The target was the molybdopterin synthase sulfur carrier subunit from Gammaproteobacteria.

Target sequence: MIDILYFARFRERLGVEREQVALSTPQQTVAMLMAELAERGDNWADIFKGTHQVLVAVNQEIVKPDSELNDGDEVGFFPPVTGG

Starting minibinder sequence: QKNKKEQEKLRGKRLLIVAIRRASKSFIRRLHRRLRSIAKELNNDDDDLILHLYALPDDDDDDNADITILAISKSEKKLSRAERAIERAIRRLQ

Predicted starting complex, target first:
């Protein structure tokens, strides 16, 4: 199980601040998680299909998209902080 | 690919979050100015520390917003210093 936290306008648009999900595979990556969230459709698709800029952290560290997720991880999604 | 560039630029840095509920618009403006000052002071000639403020208006209260402050740095020491400076600023501005 992992915790997902949505911040700022993502929290508002999704109507969810936090949710817990099961790992979809033993070697699930951040990129796979984002694709799976986009598959929910609606506002998840808008945010995670790449029309929005998304910053992602795992356990309070900014990581590569191919980083693997582990049981008990906390994943945070934020709007961009740079570029304007 | 702006998303990929920002993620790659910040990769490996750690973050700290400070949340404030129901902040007034004047408080938000003053805090934002203070955050820029804090970042300048703690960075010196370094651009490692980023302090960013997100504001979300409350649907039930147009005069107030929930705030998230995100501090990002490769230095845990700098994050601790930023946290204390942010907390001091919040106390003085309230």
């Amino acid at each position: 199980m992992i915790d997902i936290l949505y911040f700022a306008r993502f929290r508002e648009r999704l109507g969810v601040e936090r949710e817990q999900v099961a790992l979809s595979t033993p070697q699930q990556t951040v990129a796979m998680l984002m694709a799976e969230l986009a598959e929910r459709g609606d506002n998840w698709a808008d945010i995670f299909k790449g029309t929005h800029q998304v910053l992602v952290a795992v356990n309070q560290e900014i990581v590569k998209p191919d980083s693997e997720l582990n049981d008990g991880d906390e994943v945070g999604f934020f709007p961009p902080v740079t570029g304007g | 690919q702006k998303n990929k560039k920002e993620q790659e630029k910040l990769r490996g840095k750690r973050l700290l979050i400070v949340a404030i509920r129901r902040a007034s618009k004047s408080f938000i403006r003053r805090l934002h100015r203070r955050l820029r000052s804090i970042a300048k002071e703690l960075n010196n000639d370094d651009d490692d520390l980023i302090l960013h403020l997100y504001a979300l208006p409350d649907d039930d209260d147009d005069d107030n917003a929930d705030i998230t402050i995100l501090a990002i740095s490769k230095s845990e020491k700098k994050l601790s210093r930023a946290e204390r400076a942010i907390e001091r600023a919040i106390r003085r501005l309230q």

All structures and outcomes described here were computed predictions, and none was measured in a laboratory.

## Design 1: Ile72Ala

The starting binder was the first template, the best design so far against which mutations were judged. Its Ile72, on strand 3, lay against target Ile62 and Val81. Predicted affinity was far lower with Ile72Ala. No reliable binding pose emerged, probably because alanine was too short to cover this hydrophobic patch.

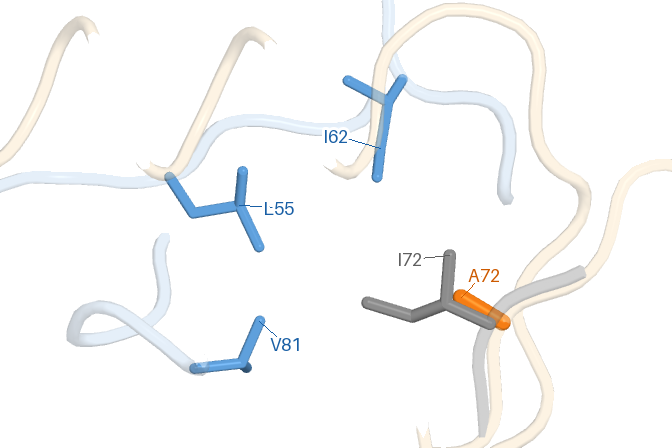
Ile72Ala overlaid on the template pose, with the old side chain in gray, the new one in orange, and target Leu55, Ile62 and Val81 in blue. In every panel, a dashed line is a polar contact in that particular model; a bond that most other predictions lack is treated as absent in the text.

## Design 2: Glu6Asp

Binder Glu6, in helix 1, contacted target Pro80 and Thr82 and hydrogen-bonded to the Val81 and Thr82 backbone and the Thr82 side chain. Glu6Asp was strongly disfavored by the calculation. The binder could not be placed with confidence, and the shorter side chain may have fallen out of hydrogen-bonding range with nothing to compensate.

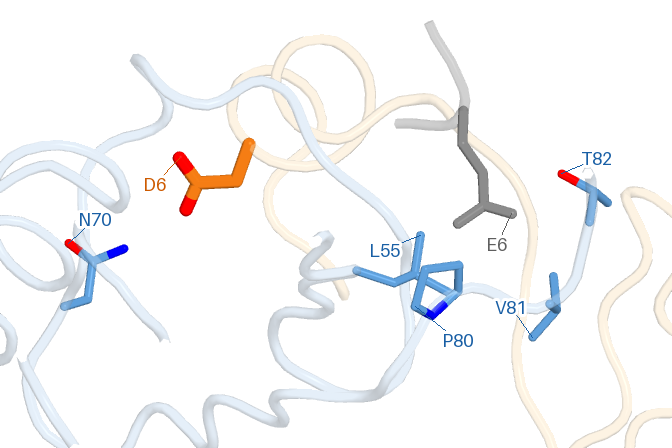
Glu6Asp overlaid on the template pose, with target Pro80, Val81 and Thr82.

## Design 3: Leu56Tyr

Tyrosine replaced binder Leu56, which rested on target Ala8, Arg9 and Glu12 from strand 2. The mutation was expected to hurt binding severely. The modelled complex became uncertain, suggesting that this site had little room for an aromatic ring.

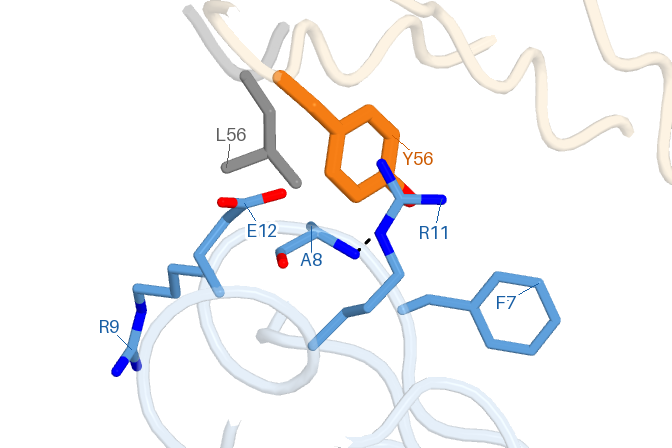
Leu56Tyr with target Ala8, Arg9, Arg11 and Glu12.

## Design 4: Asn3Lys and His52Phe

In helix 1, binder Asn3 touched target Gln53 and Val54 and hydrogen-bonded to the Val54 backbone. Binder His52, on strand 2, contacted target Val81 and bonded to its backbone. Together, Asn3Lys and His52Phe were predicted to be very harmful, and no dependable pose remained. Phenylalanine could not supply the histidine's hydrogen bond, but either mutation might have caused the loss.

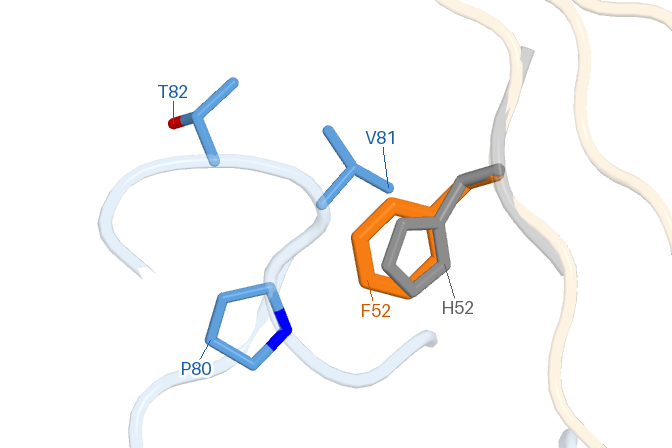
His52Phe overlaid on the template pose, with target Pro80, Val81 and Thr82.

## Design 5: Ile50Asn

Binder Ile50, on strand 2, only grazed target Val81. Ile50Asn was predicted to impair binding greatly and left the pose unresolved. So slight a contact did not explain the result, although a polar residue here may have destabilized the binder's own sheet.

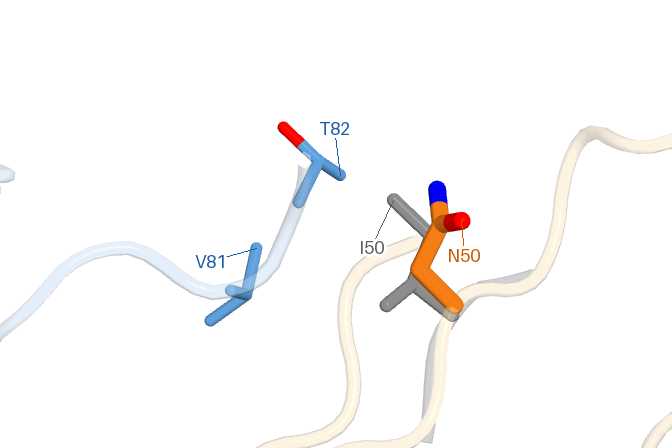
Ile50Asn overlaid on the template pose, with target Val81 and Thr82.

## Design 6: Glu6Gln and Leu70Tyr

This design changed binder Glu6, the hydrogen-bond partner of target Val81 and Thr82, and binder Leu70, which met target Phe78 from strand 3. The calculation disfavored the pair, and the starting binder remained the template.

Gln6 kept the bond to the target's Val81 backbone but lost Thr82, while Tyr70 retained Phe78, reached Val81 and bonded to the Pro79 backbone. Elsewhere, binder Arg14 and Ile20 engaged target Gln60 and Phe7, respectively, but binder Leu15 lost its packing with Ala57 and Gln60, as did binder Tyr54 with Phe78. The losses may have outweighed the gains, though neither mutation was tested alone.

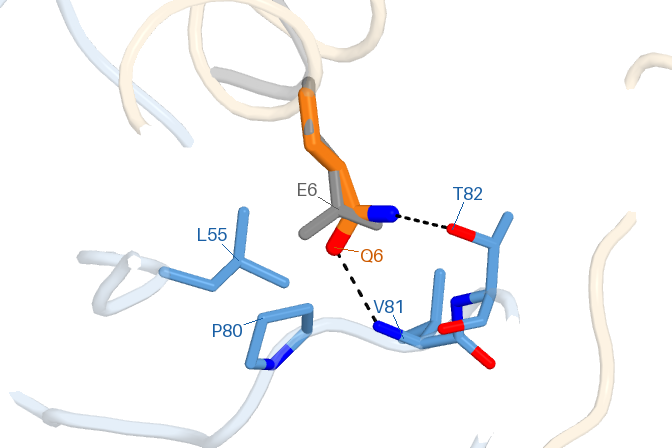
Glu6Gln with target Leu55, Pro80, Val81 and Thr82.

## Design 7: Glu6Asp and Leu56Val

Two binder side chains were shortened: Glu6, which engaged target Pro80 through Thr82, and Leu56, which touched target Ala8, Arg9 and Glu12. Predicted affinity was higher, and the double mutant became the template.

Asp6 held no consistent target contact, and Val56 kept target Ala8 and Glu12 but not Arg9. Binder Arg11 lost contact with target Val63, and binder Asp66 lost its salt bridge to target Arg11. These losses did not explain the gain. Since Glu6Asp alone had been strongly disfavored, valine, which suits β-strands, may have been responsible, but Leu56Val was not tested separately.

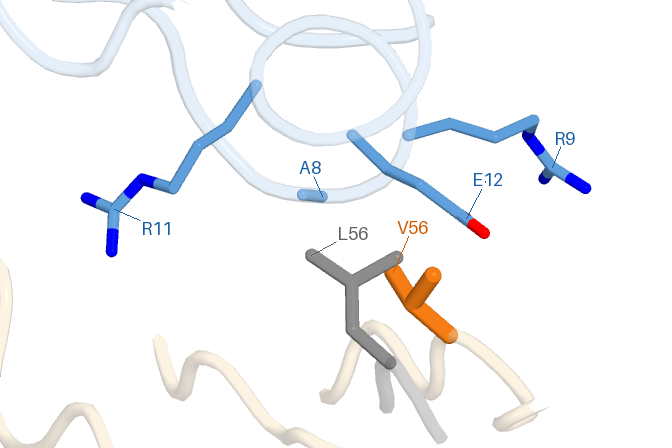
Leu56Val with target Ala8, Arg9, Arg11 and Glu12.

## Design 8: Thr68Ile

On strand 3, binder Thr68 made only glancing contact with target Phe7 and Ala8. The calculation weighed heavily against Thr68Ile and gave no trustworthy pose. The contacts offered little explanation, though the larger side chain may have crowded its neighbors.

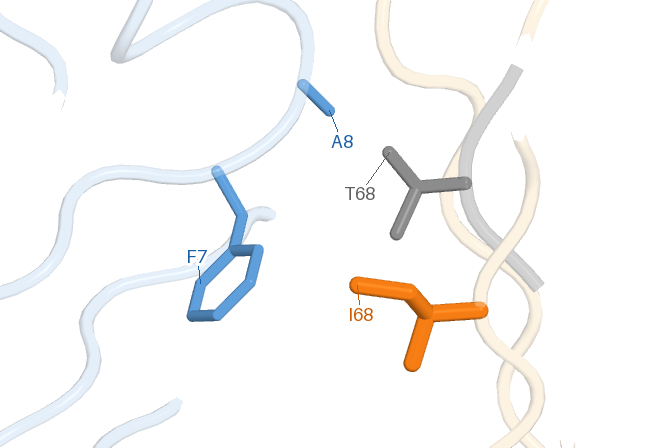
Thr68Ile with target Phe7 and Ala8.

## Design 9: Ile17Ala

Binder Ile17 projected from strand 1 onto target Phe7 and Phe78. Truncating it to alanine was expected to hurt binding substantially. Ala17 merely brushed Phe7 and no longer reached Phe78, suggesting that these aromatic rings needed a sizeable hydrophobic partner.

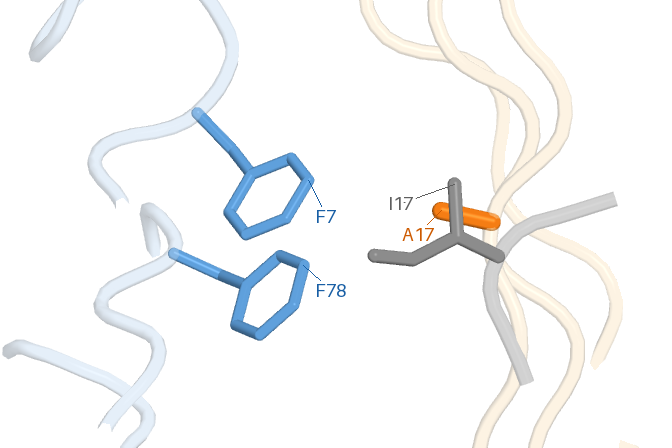
Ile17Ala with target Phe7 and Phe78.

## Design 10: Ile20Phe

Farther along strand 1, binder Ile20 sat against target Phe7. With Ile20Phe, predicted affinity was lower. The new ring left Phe7 and only skimmed target Arg11. Binder Arg11 regained target Val63, but binder Asp66 came close to the similarly charged target Glu12. Lost packing and charge repulsion were both plausible causes.

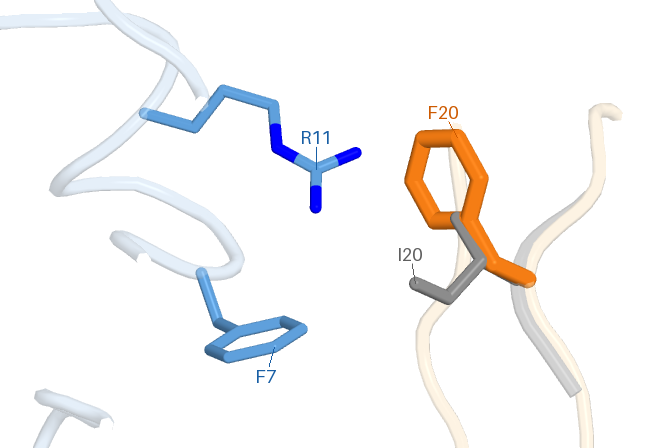
Ile20Phe with target Phe7 and Arg11.

## Design 11: Tyr54Phe

Binder Tyr54, on strand 2, nestled against target Ala8, Phe78 and Pro79 and hydrogen-bonded to the Pro79 backbone. Tyr54Phe was predicted to be highly harmful, with no well-defined complex. Only the hydroxyl had been removed, so its hydrogen bond was probably an important anchor.

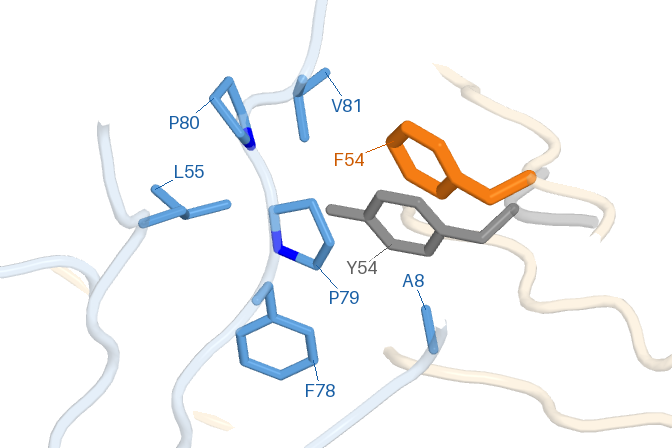
Tyr54Phe overlaid on the template pose, with target Ala8, Phe78 and Pro79.

## Design 12: Arg14Gly

Binder Arg14, on strand 1, lightly touched target Asn59, Gln60 and Glu61. Glycine here lowered predicted affinity sharply and left the binder's placement uncertain. Its flexibility may have loosened the segment in which binder Lys13 and Leu15 paired with the target backbone, or the arginine itself may have mattered more than its contacts implied.

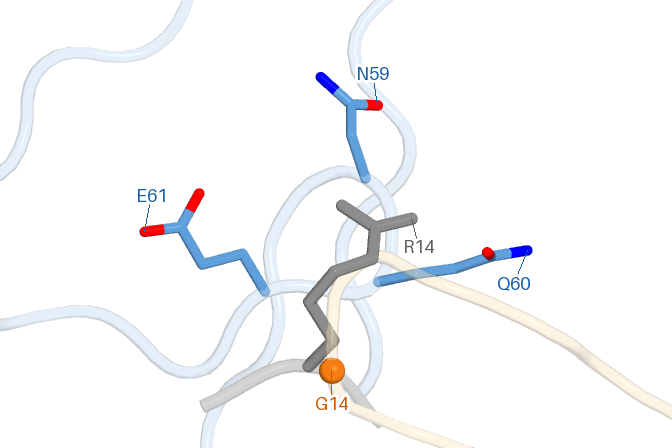
Arg14Gly overlaid on the template pose, with target Asn59, Gln60 and Glu61.

## Design 13: Val56Ala

In the template, binder Val56 contacted target Ala8 and Glu12. Val56Ala was predicted to impair binding markedly. Ala56 lost Ala8 and scarcely reached target Arg11 and Glu12, although the salt bridge from binder Asp66 to target Arg11 returned. Taken with the tyrosine result, this suggested a site suited to a medium-sized aliphatic residue.

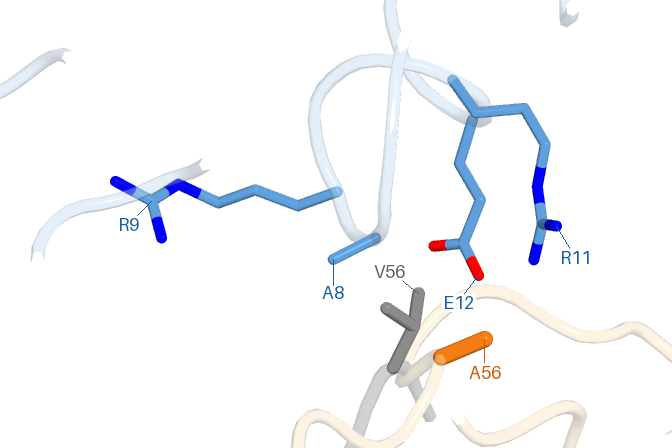
Val56Ala with target Ala8, Arg9, Arg11 and Glu12.

## Design 14: Gln7Phe and Lys13Glu

Binder Gln7, in helix 1, hydrogen-bonded to the target's Val81 backbone in this template, and binder Lys13, in the following loop, paired backbone to backbone with target Ile62. Gln7Phe with Lys13Glu was strongly disfavored by the calculation, which found no convincing pose. The loss of glutamine's hydrogen bond or the charge reversal near target Glu61 could have contributed, but their effects could not be separated.

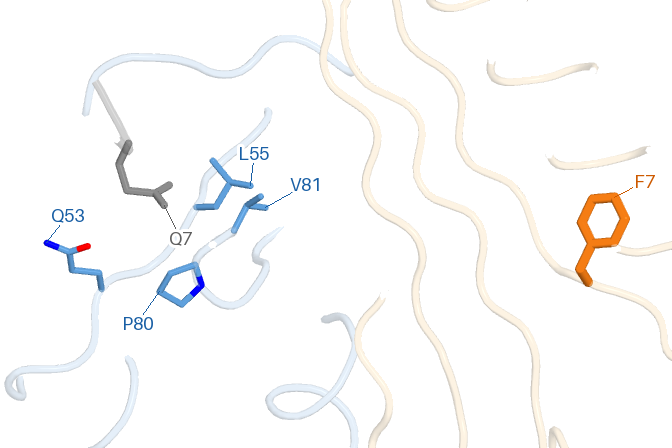
Gln7Phe overlaid on the template pose, with target Gln53, Leu55, Pro80 and Val81.

## Design 15: Arg14Leu

Leucine was next placed at binder Arg14, on the fringe of target Asn59, Gln60 and Glu61. Predicted affinity was much lower, and the binding mode was unclear. Because leucine lacks glycine's flexibility, the two results pointed to a need for arginine's charge or polar reach, perhaps toward the acidic Glu61.

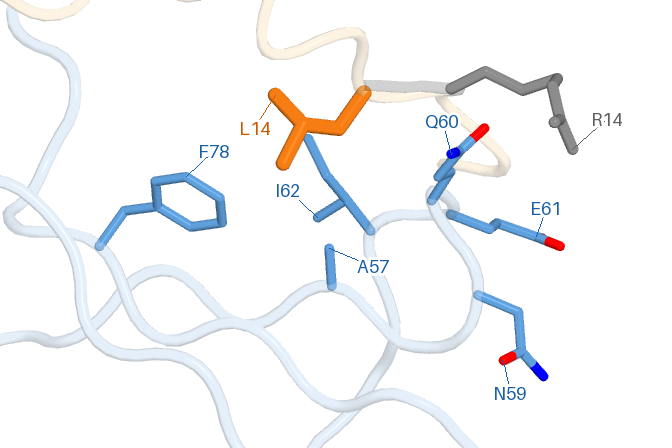
Arg14Leu overlaid on the template pose, with target Asn59, Gln60 and Glu61.

## Design 16: Arg11Tyr

Binder Arg11, in the loop after helix 1, lay against target Lys64, which was also positively charged. Arg11Tyr was predicted to improve binding and was carried into the template. Tyr11 spread across target Val63, Lys64 and Pro65, while binder Gln7 gained contact with target His52 and a hydrogen bond to the Val54 backbone. The neutral ring likely relieved repulsion while covering more surface.

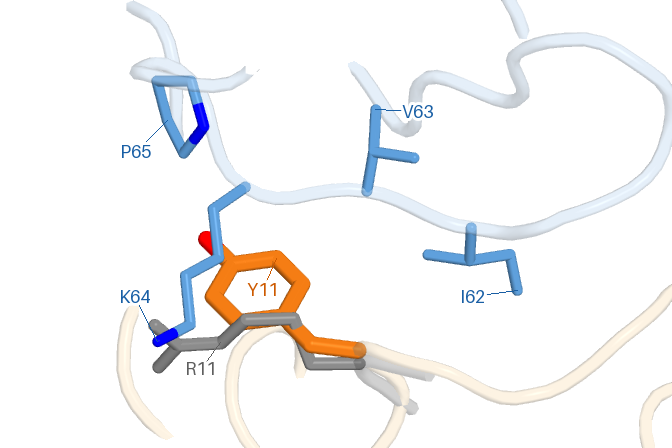
Arg11Tyr with target Ile62, Val63, Lys64 and Pro65.

## Design 17: Leu15Ile

Binder Leu15, on strand 1, contacted target Ala57, Gln60, Ile62 and Phe78 and shared a backbone hydrogen bond with Gln60. Leu15Ile was expected to help and was retained. Ile15 kept the same partners, and binder His52 regained its hydrogen bond to the target's Val81 backbone. The unchanged local contacts did not explain the gain, but a β-branched residue may have steadied the strand.

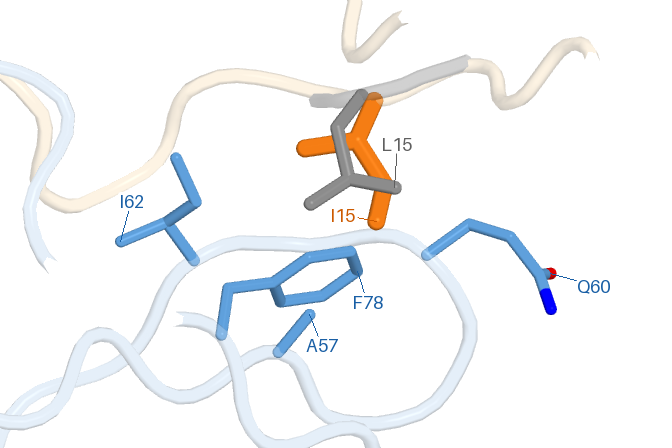
Leu15Ile with target Ala57, Gln60, Ile62 and Phe78.

## Final design and target preferences

The best design carried Glu6Asp, Arg11Tyr, Leu15Ile and Leu56Val. Its predicted affinity was far higher than that of the starting binder, and its interface was modelled with confidence.

Final sequence: QKNKKDQEKLYGKRILIVAIRRASKSFIRRLHRRLRSIAKELNNDDDDLILHLYAVPDDDDDDNADITILAISKSEKKLSRAERAIERAIRRLQ

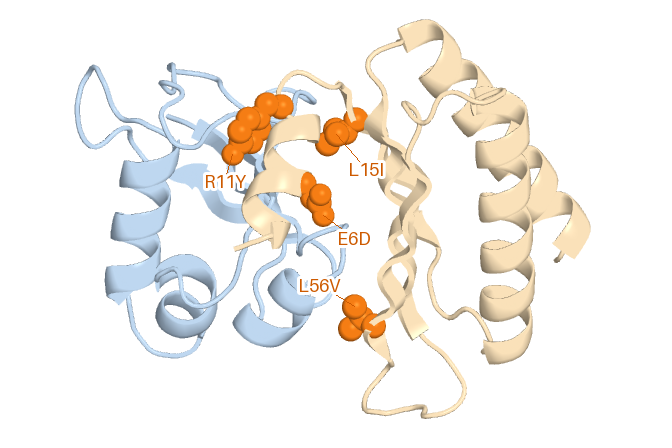
The whole final complex, with the target in pale blue, the binder in pale orange, and the side chains that differ from the start as orange spheres.

The predictions favored a binder that covered target Phe7, Ile62, Phe78 and Val81 with branched aliphatic side chains, supplied by Ile15, Ile17, Leu70 and Ile72. They also favored hydrogen bonds to the target backbone: from the main chain of binder residues 12, 13 and 15 to Ile62 and Gln60, and from the Tyr54 hydroxyl to Pro79. Binder Gln7 and His52 also bonded to the target backbone, though neither was changed alone. At the edges, the calculation preferred tyrosine at binder position 11 beside target Lys64, arginine at 14, and a mid-sized residue such as valine at 56. Aspartate at 6 was favored only alongside Val56.

According to the predictions, the changes to avoid in the binder were alanine at 17, 56 or 72, aromatic bulk at 20 or 56, removal of the Tyr54 hydroxyl, and glycine or leucine at 14. Ile50Asn and Thr68Ile were also strongly disfavored, so sparse contact with the target did not mean that a position was free to vary.